Engineer: The target is a secreted protein: MRKLFLFFLLLVSSFGFAQSLNDYKTVVVPLKYEFLKTENQYRLATLSKFNLNKVGFDVYYSNQVVPNDINRCAVLNYDIVKDSGFLTTKLYITFKDCYGKIVYQSEVGVSREKEFQVAYTDALNKAFGFLYELEYQYNGGANVATVEQPQRQERTEKAEKREVVEKVETAPQSTPVVAVDPNELLFAQPLAGGNYQLIDSKPSVVIKLYKTSDANSFLAQKGNQQGVLVKKDNQWFFEYYQNDKLVSEKVNVKF

The starting design is a 64-residue minibinder: MSFEEIFEEFEDALEQRIENLIEYLEDNPELMNPESIVKMLAEIPEVNTEVLIKKLIEKIEEQQ

Predicted starting complex, target first:
Amino acid sequence: MRKLFLFFLLLVSSFGFAQSLNDYKTVVVPLKYEFLKTENQYRLATLSKFNLNKVGFDVYYSNQVVPNDINRCAVLNYDIVKDSGFLTTKLYITFKDCYGKIVYQSEVGVSREKEFQVAYTDALNKAFGFLYELEYQYNGGANVATVEQPQRQERTEKAEKREVVEKVETAPQSTPVVAVDPNELLFAQPLAGGNYQLIDSKPSVVIKLYKTSDANSFLAQKGNQQGVLVKKDNQWFFEYYQNDKLVSEKVNVKF
Amino acid sequence: MSFEEIFEEFEDALEQRIENLIEYLEDNPELMNPESIVKMLAEIPEVNTEVLIKKLIEKIEEQQ
Repeated sequence: MRKLFLFFLLLVSSFGFAQSLNDYKTVVVPLKYEFLKTENQYRLATLSKFNLNKVGFDVYYSNQVVPNDINRCAVLNYDIVKDSGFLTTKLYITFKDCYGKIVYQSEVGVSREKEFQVAYTDALNKAFGFLYELEYQYNGGANVATVEQPQRQERTEKAEKREVVEKVETAPQSTPVVAVDPNELLFAQPLAGGNYQLIDSKPSVVIKLYKTSDANSFLAQKGNQQGVLVKKDNQWFFEYYQNDKLVSEKVNVKF
Repeated sequence: MSFEEIFEEFEDALEQRIENLIEYLEDNPELMNPESIVKMLAEIPEVNTEVLIKKLIEKIEEQQ
């Protein structure tokens, strides 16, 4: 009772969804979500920006200025939506175009974790798992550009007073090393081969970890500084030599 | 973490549990009766004194 044509139709349907996201490069992430009380609560906006950057999007927070050379209708509006659940945390992610039409919605990520920090992170990571399965690849956005220009207006010329924005104030910043607040909790994002990257709230990779044969230690790179991340007394320390002296810095890490 | 911070986190979590329960009851109106609500409240981890006791024990052990 199996038809090759039915199987082929299922495959074609799957490709249709992935291509819609592929029309977009830029995503705006809210800092505040409807089901939460404060901006970036549980670091969900930070986690969202990190995952979206990893997928291949150019990501801005809602309080940031998107470059003005980007068409407003070439930008996706990301959201996290919570479904009701007693003692379960249910999250899914949505991407809407400039007209509010859903371009993509993930399946529901579900967590049964009892601690909310863990539960929200777990549920959101599972929702992103569905996005990773799409294997996003930006296609140049041709379809968005055609849809967005039905009404062109001959602008009145009040806007040709163009100021030269080339204020060349090249102040070289002298901080090539990634600064880590010792009290800031870093989120460990797994990489292939048992490696990790430690991420702050921006989402910046502040320390890269390379697996060793010992589960209590990693080879580590913090900016341009190489060292080791070692576990001592259930705490993690980034250690390196400076001027032939051992430097040991506490790092708050959640794996 | 100070003891005050432990209690604040506990209170915030409990508040969130109650909000989640209210939302769930709105989606499941057959559960809007005193017997069901009392049973569901008893399942909330933050209502269970064992959870609070474990958090306090962990804090005491950190100070030793």

Where do they meet?

Analyst: Mostly on target loops. Binder Leu21, Tyr24, Met40, Glu43 and Ile44, from two helices, surround target Phe86, while binder Ala13, Gln16 and Arg17 lie against target Phe116. Binder glutamates pair with target Lys37 and Lys82. All structures and binding effects here are computed, not measured.

Engineer: I'm worried Leu21Val/Glu23Lys might wreck binding. Should I be?

Analyst: Yes, binding is predicted to worsen greatly. Binder Leu21 touches target Phe86, and binder Glu23 forms a salt bridge with target Lys82. The mutant has no reliable placement, but valine may fall short of the ring, and lysine may repel the former partner.

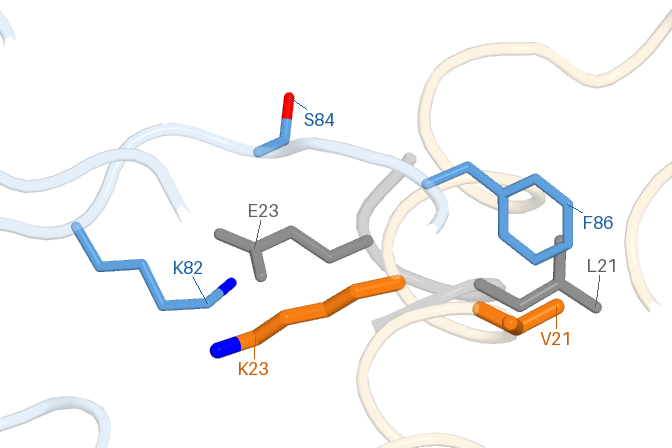
Leu21Val/Glu23Lys overlaid on the parent pose, with old side chains gray, new ones orange, and target Lys82, Ser84 and Phe86 blue. The close-ups each come from a single predicted structure, whose polar contacts are dashed; some don't hold up in repeat predictions, and the text doesn't count them.

Engineer: Does Gln16Leu/Asp27Tyr undermine what the parent sequence does well?

Analyst: Yes, predicted binding falls sharply. Binder Gln16 hydrogen-bonds to target Tyr42 and Tyr120, and binder Asp27 to target Ser84. No convincing complex emerges. Leucine cannot make those bonds, though the bulky tyrosine could also contribute.

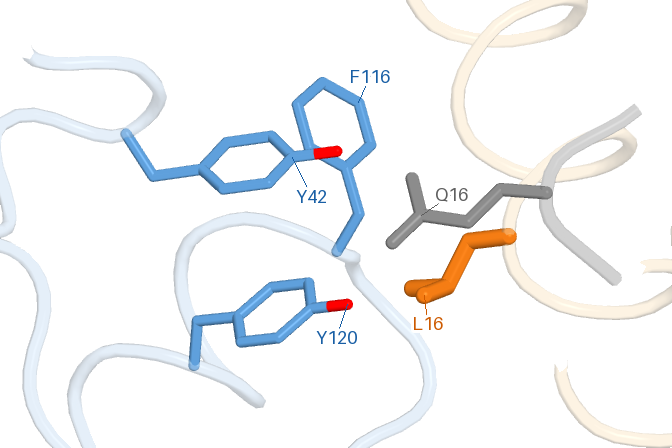
Gln16Leu beside target Tyr42, Phe116 and Tyr120.

Engineer: I only have budget for mutants that improve binding. Does Ala13Glu/Tyr24Ile qualify?

Analyst: It doesn't; expected binding drops steeply. Binder Ala13 meets target Phe116, and binder Tyr24 covers target Gly85 and Phe86. The new contacts are uncertain, but isoleucine may cover that loop less well than a flat ring.

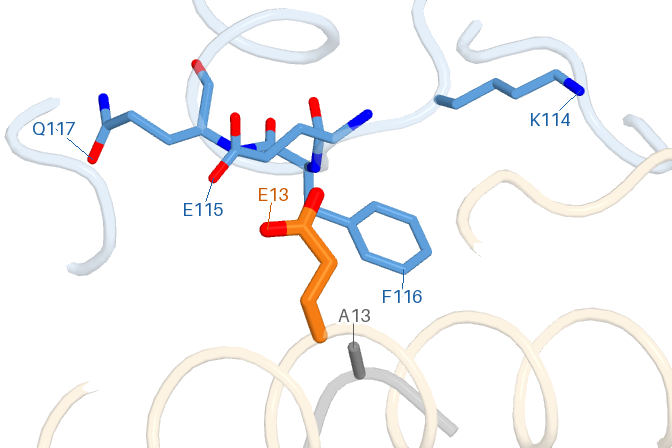
Ala13Glu overlaid on the parent pose near target Glu115 and Phe116.

Engineer: Would Glu23Trp/Tyr24Met bind any differently from the parent sequence?

Analyst: Yes, far more weakly in the prediction, with no dependable pose. The binder gives up both the charge facing target Lys82 and the ring against target Gly85 and Phe86. Either loss could matter.

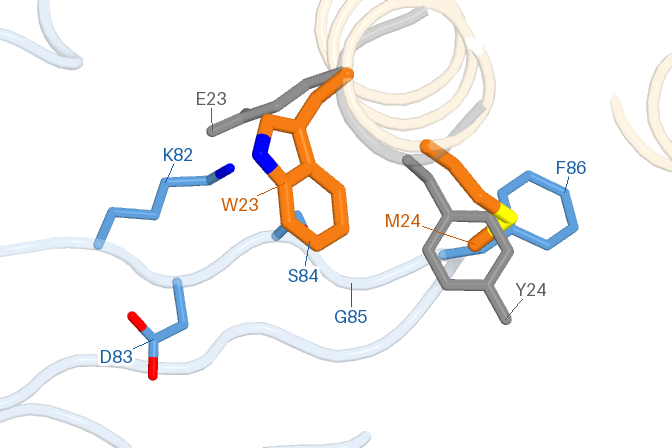
Glu23Trp/Tyr24Met overlaid on the parent pose near target Lys82, Gly85 and Phe86.

Engineer: Should I worry that Ala13Leu/Ile44Leu might hurt binding?

Analyst: Yes, binding is predicted to worsen. Binder Ala13 and Ile44 touch target Phe116 and Phe86, respectively. The mutant's placement is unclear, but both replacements are hydrophobic, which suggests size or shape matters too.

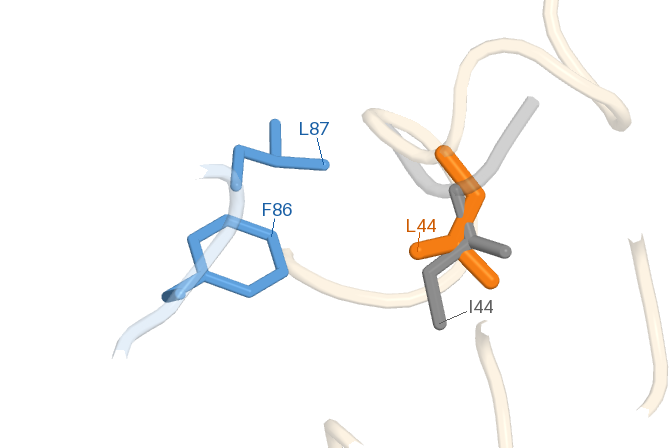
Ile44Leu beside target Phe86 and Leu87.

Engineer: Does Ala13Tyr/Tyr24Asp undermine the parent sequence?

Analyst: Yes, modelled binding suffers badly, and no trustworthy arrangement appears. Tyrosine may crowd target Phe116 where alanine fits, while aspartate would put a charge against the nonpolar target Phe86.

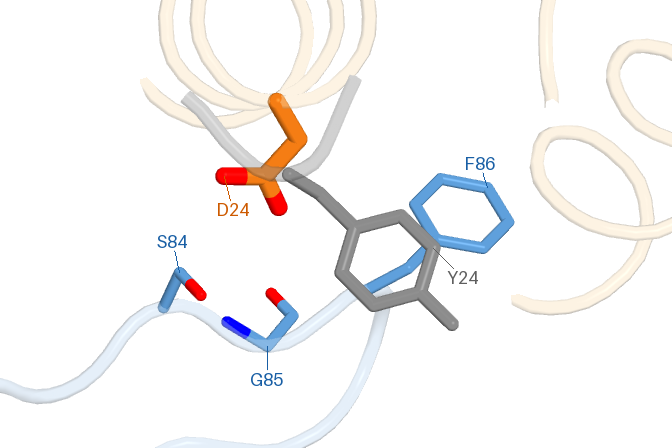
Tyr24Asp overlaid on the parent pose near target Ser84, Gly85 and Phe86.

Engineer: Does Asp27Gln/Glu43Gln earn a place in my budget?

Analyst: It does; predicted binding goes up, and this becomes the parent sequence. Binder Gln27 keeps the hydrogen bond to target Ser84. Binder Gln43 only grazes target Phe86 and Leu87, whereas glutamate rests on that ring. Binder Asp12 and Glu23 gain hydrogen bonds to target Gln41 and Ser84, respectively. Removing charge near a hydrophobic loop may help, but neither mutation is isolated.

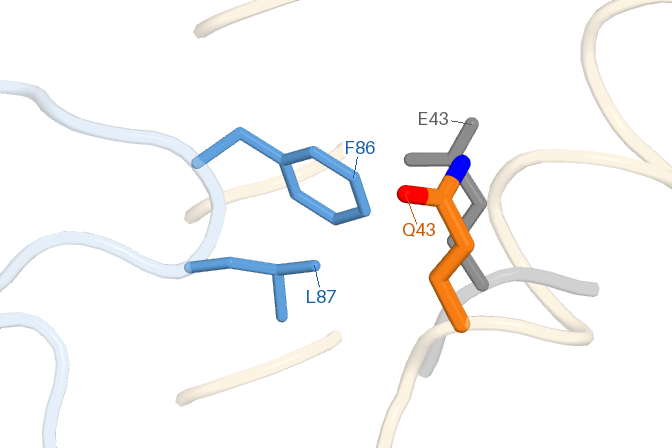
Glu43Gln beside target Phe86 and Leu87.

Engineer: Would Arg17Lys/Lys55Phe change binding?

Analyst: Yes, it is expected to be much weaker. Binder Arg17 hydrogen-bonds to the backbone of target Lys114 and lies on target Phe116, while binder Lys55 brushes target Glu115. The mutant's pose is unresolved. Lysine may be a poor substitute for arginine's flat, hydrogen-bonding tip, and phenylalanine removes a positive charge near an acid.

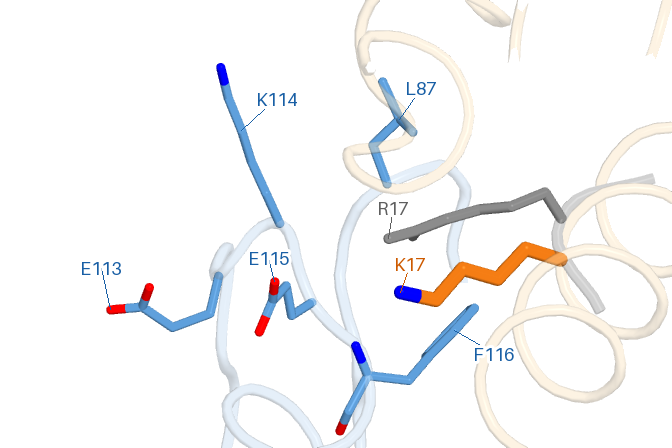
Arg17Lys overlaid on the parent pose near target Lys114, Glu115 and Phe116.

Engineer: I'm worried about Asp12Ser/Gln16Met. Should I be?

Analyst: Yes, a large loss is predicted, with no credible pose. Binder Asp12 pairs with target Lys37 and hydrogen-bonds to target Gln41. Serine lacks its charge, and methionine is unlikely to replace glutamine's bonds to target Tyr42 and Tyr120.

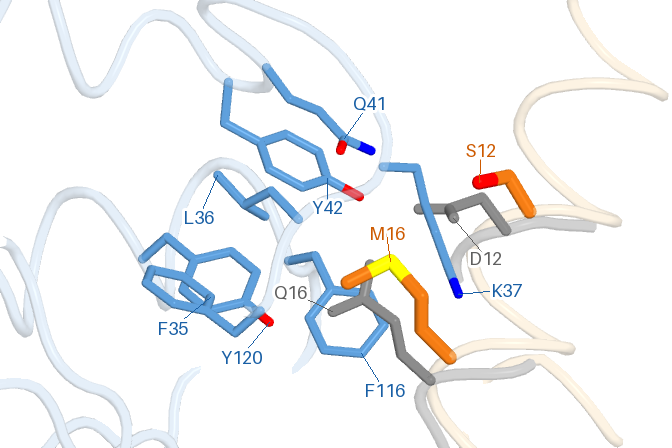
Asp12Ser/Gln16Met beside target Lys37, Gln41, Tyr42 and Tyr120.

Engineer: Does Ile22Lys/Val51Ile undermine what the parent sequence achieves?

Analyst: No, it builds on it, improving predicted binding, and both mutations carry forward. Binder position 22 has no lasting target contact either way, and position 51 touches target Glu115 before and after. Isoleucine may fill more space and lysine may suit solvent, but the contacts don't explain the gain.

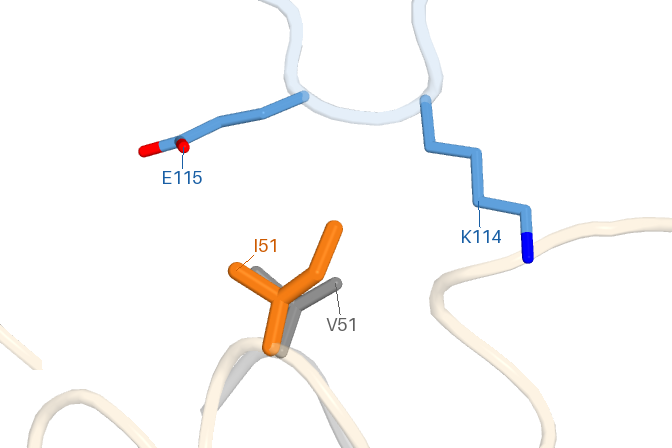
Val51Ile beside target Lys114 and Glu115.

Engineer: Does Gln16Glu/Gln27Asp qualify for my budget?

Analyst: It doesn't; computed binding goes down. Binder Glu16 keeps glutamine's contacts with target Tyr42, Phe116 and Tyr120. Binder position 27 goes from skimming target Ser84 to hydrogen-bonding with it, and packing increases at target Gly85 and Phe86. However, binder Asp12 loses target Lys37 and Gln41, and binder Glu23 loses its bond to target Ser84. Those losses, or the cost of partly burying new charges, may outweigh the gains.

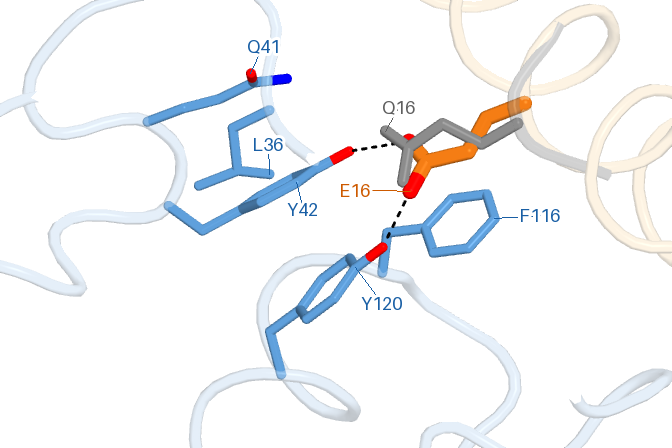
Gln16Glu beside target Tyr42, Phe116 and Tyr120.

Engineer: Would Asp12Glu/Arg17Ile bind any differently?

Analyst: Yes, much more weakly by prediction, with its placement uncertain. Isoleucine cannot reproduce arginine's bond to the backbone of target Lys114, and the longer acid may fit target Lys37 and Gln41 less well.

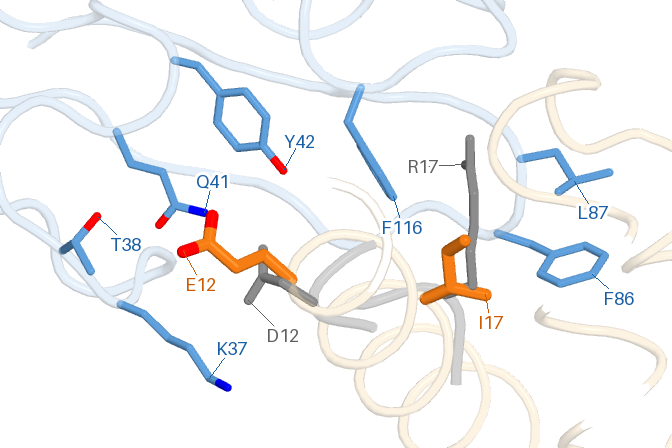
Asp12Glu/Arg17Ile overlaid on the parent pose near target Lys37, Gln41 and Phe116.

Engineer: Should I fear for binding with Ala13Asp/Lys39Arg?

Analyst: Yes, it is predicted to weaken. Binder Asp13 keeps alanine's contact with target Phe116 and adds a hydrogen bond to target Tyr42, while binder position 39 makes no stable contact in either form. The cost may lie elsewhere: binder Asp12 loses its bond to target Gln41, binder Gln43 its packing against target Leu87, and binder Lys55 its salt bridge with target Glu115.

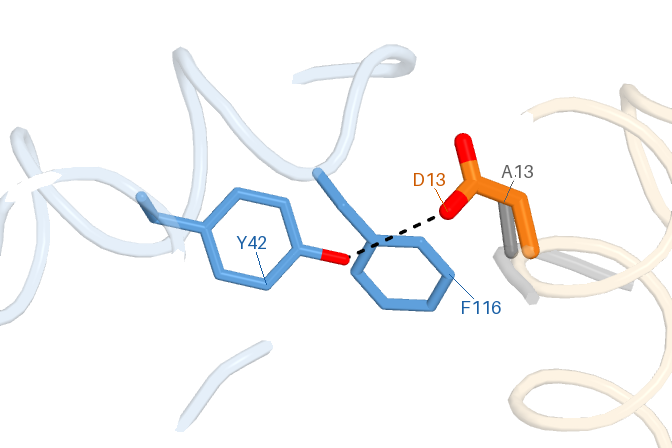
Ala13Asp beside target Tyr42 and Phe116.

Engineer: Does Gln16Ser/Ile44Thr undercut the parent sequence?

Analyst: Yes, expected binding falls a long way, and no clear pose results. Serine is probably too short to reach target Tyr42 and Tyr120 as glutamine does, and threonine offers target Phe86 less hydrophobic surface.

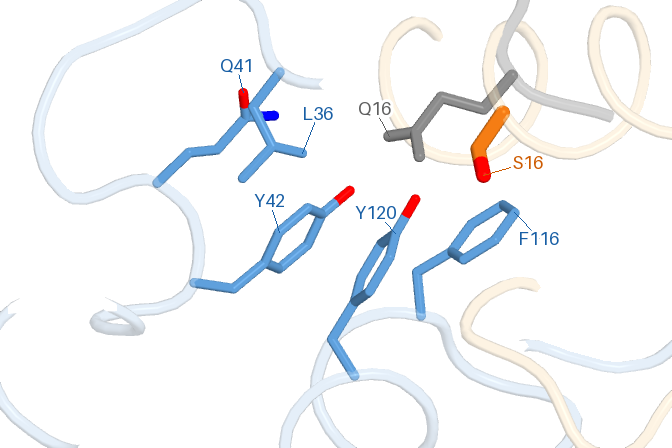
Gln16Ser overlaid on the parent pose near target Tyr42, Phe116 and Tyr120.

Engineer: Is Ala13Asp/Glu46Ala worth my budget?

Analyst: It is; predicted binding rises greatly, making this the parent sequence. Binder position 13 stays against target Phe116, while position 46 gives up faint contact with target Lys114 and Phe116. The binder shifts: its Tyr24, Gln43 and Val47 gain packing against target Gly85, Phe86 and Leu87, respectively, while its salt bridges to target Lys37 and bond to target Gln41 disappear. Since Ala13Asp fares worse alongside Lys39Arg, the partner mutation seems to matter. Removing binder Glu46 may permit the shift, but Glu46Ala never appears alone.

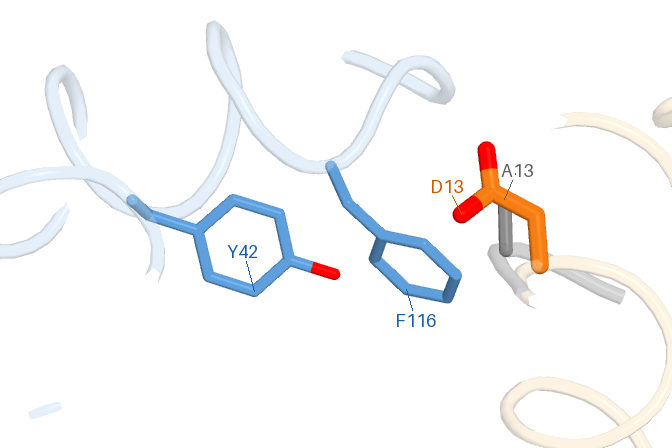
Ala13Asp near target Tyr42 and Phe116, with the old binder overlaid on the new pose.

Engineer: Would Glu15Ile/Met40Val bind differently from that parent sequence?

Analyst: Yes, far more weakly, as modelled. Binder position 15 loses a marginal contact with target Lys37. Binder Val40 still touches target Phe86, though perhaps less snugly than methionine. Binder Lys55 stops packing against target Glu115, and new links from binder Gln27 to target Ser84 and binder Glu50 to target Lys114 apparently don't compensate.

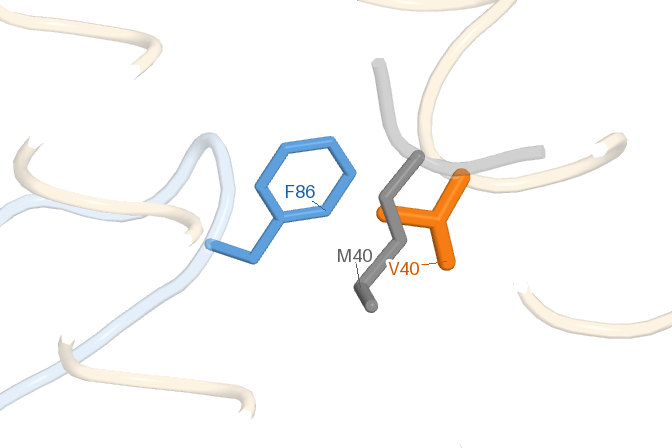
Met40Val beside target Phe86.

Engineer: Which design is best overall?

Analyst: The one carrying Ala13Asp/Ile22Lys/Asp27Gln/Glu43Gln/Glu46Ala/Val51Ile, with a confidently modelled interface and much better predicted binding than the start: MSFEEIFEEFEDDLEQRIENLKEYLEQNPELMNPESIVKMLAQIPAVNTEILIKKLIEKIEEQQ

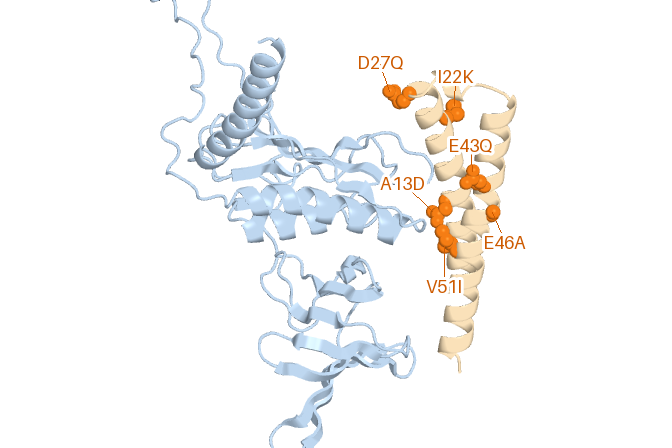
The final complex, with the target pale blue, the binder pale orange and the mutated side chains as orange spheres.

Engineer: What does this target want from a binder?

Analyst: The predictions favor close packing around its two interface phenylalanines, though paired mutations leave individual preferences tentative. At target Phe86, that means hydrophobic Leu21, Met40 and Ile44, aromatic Tyr24 and neutral Gln43 on the binder. At target Phe116, it means binder Gln16, a short side chain at 13, and Arg17, which also bonds to the target backbone. Around these, hydrophobic binder Val47 and Ile51 cover target Leu87, Lys114 and Glu115, while binder Glu23 and Lys55 supply opposite charges for target Lys82 and Glu115.

The predictions disfavor mutants that shrink the side chains around target Phe86, replace binder Gln16, Arg17 or Tyr24, or remove the binder's acid at 23. Salt bridges to target Lys37 appear expendable when packing improves elsewhere.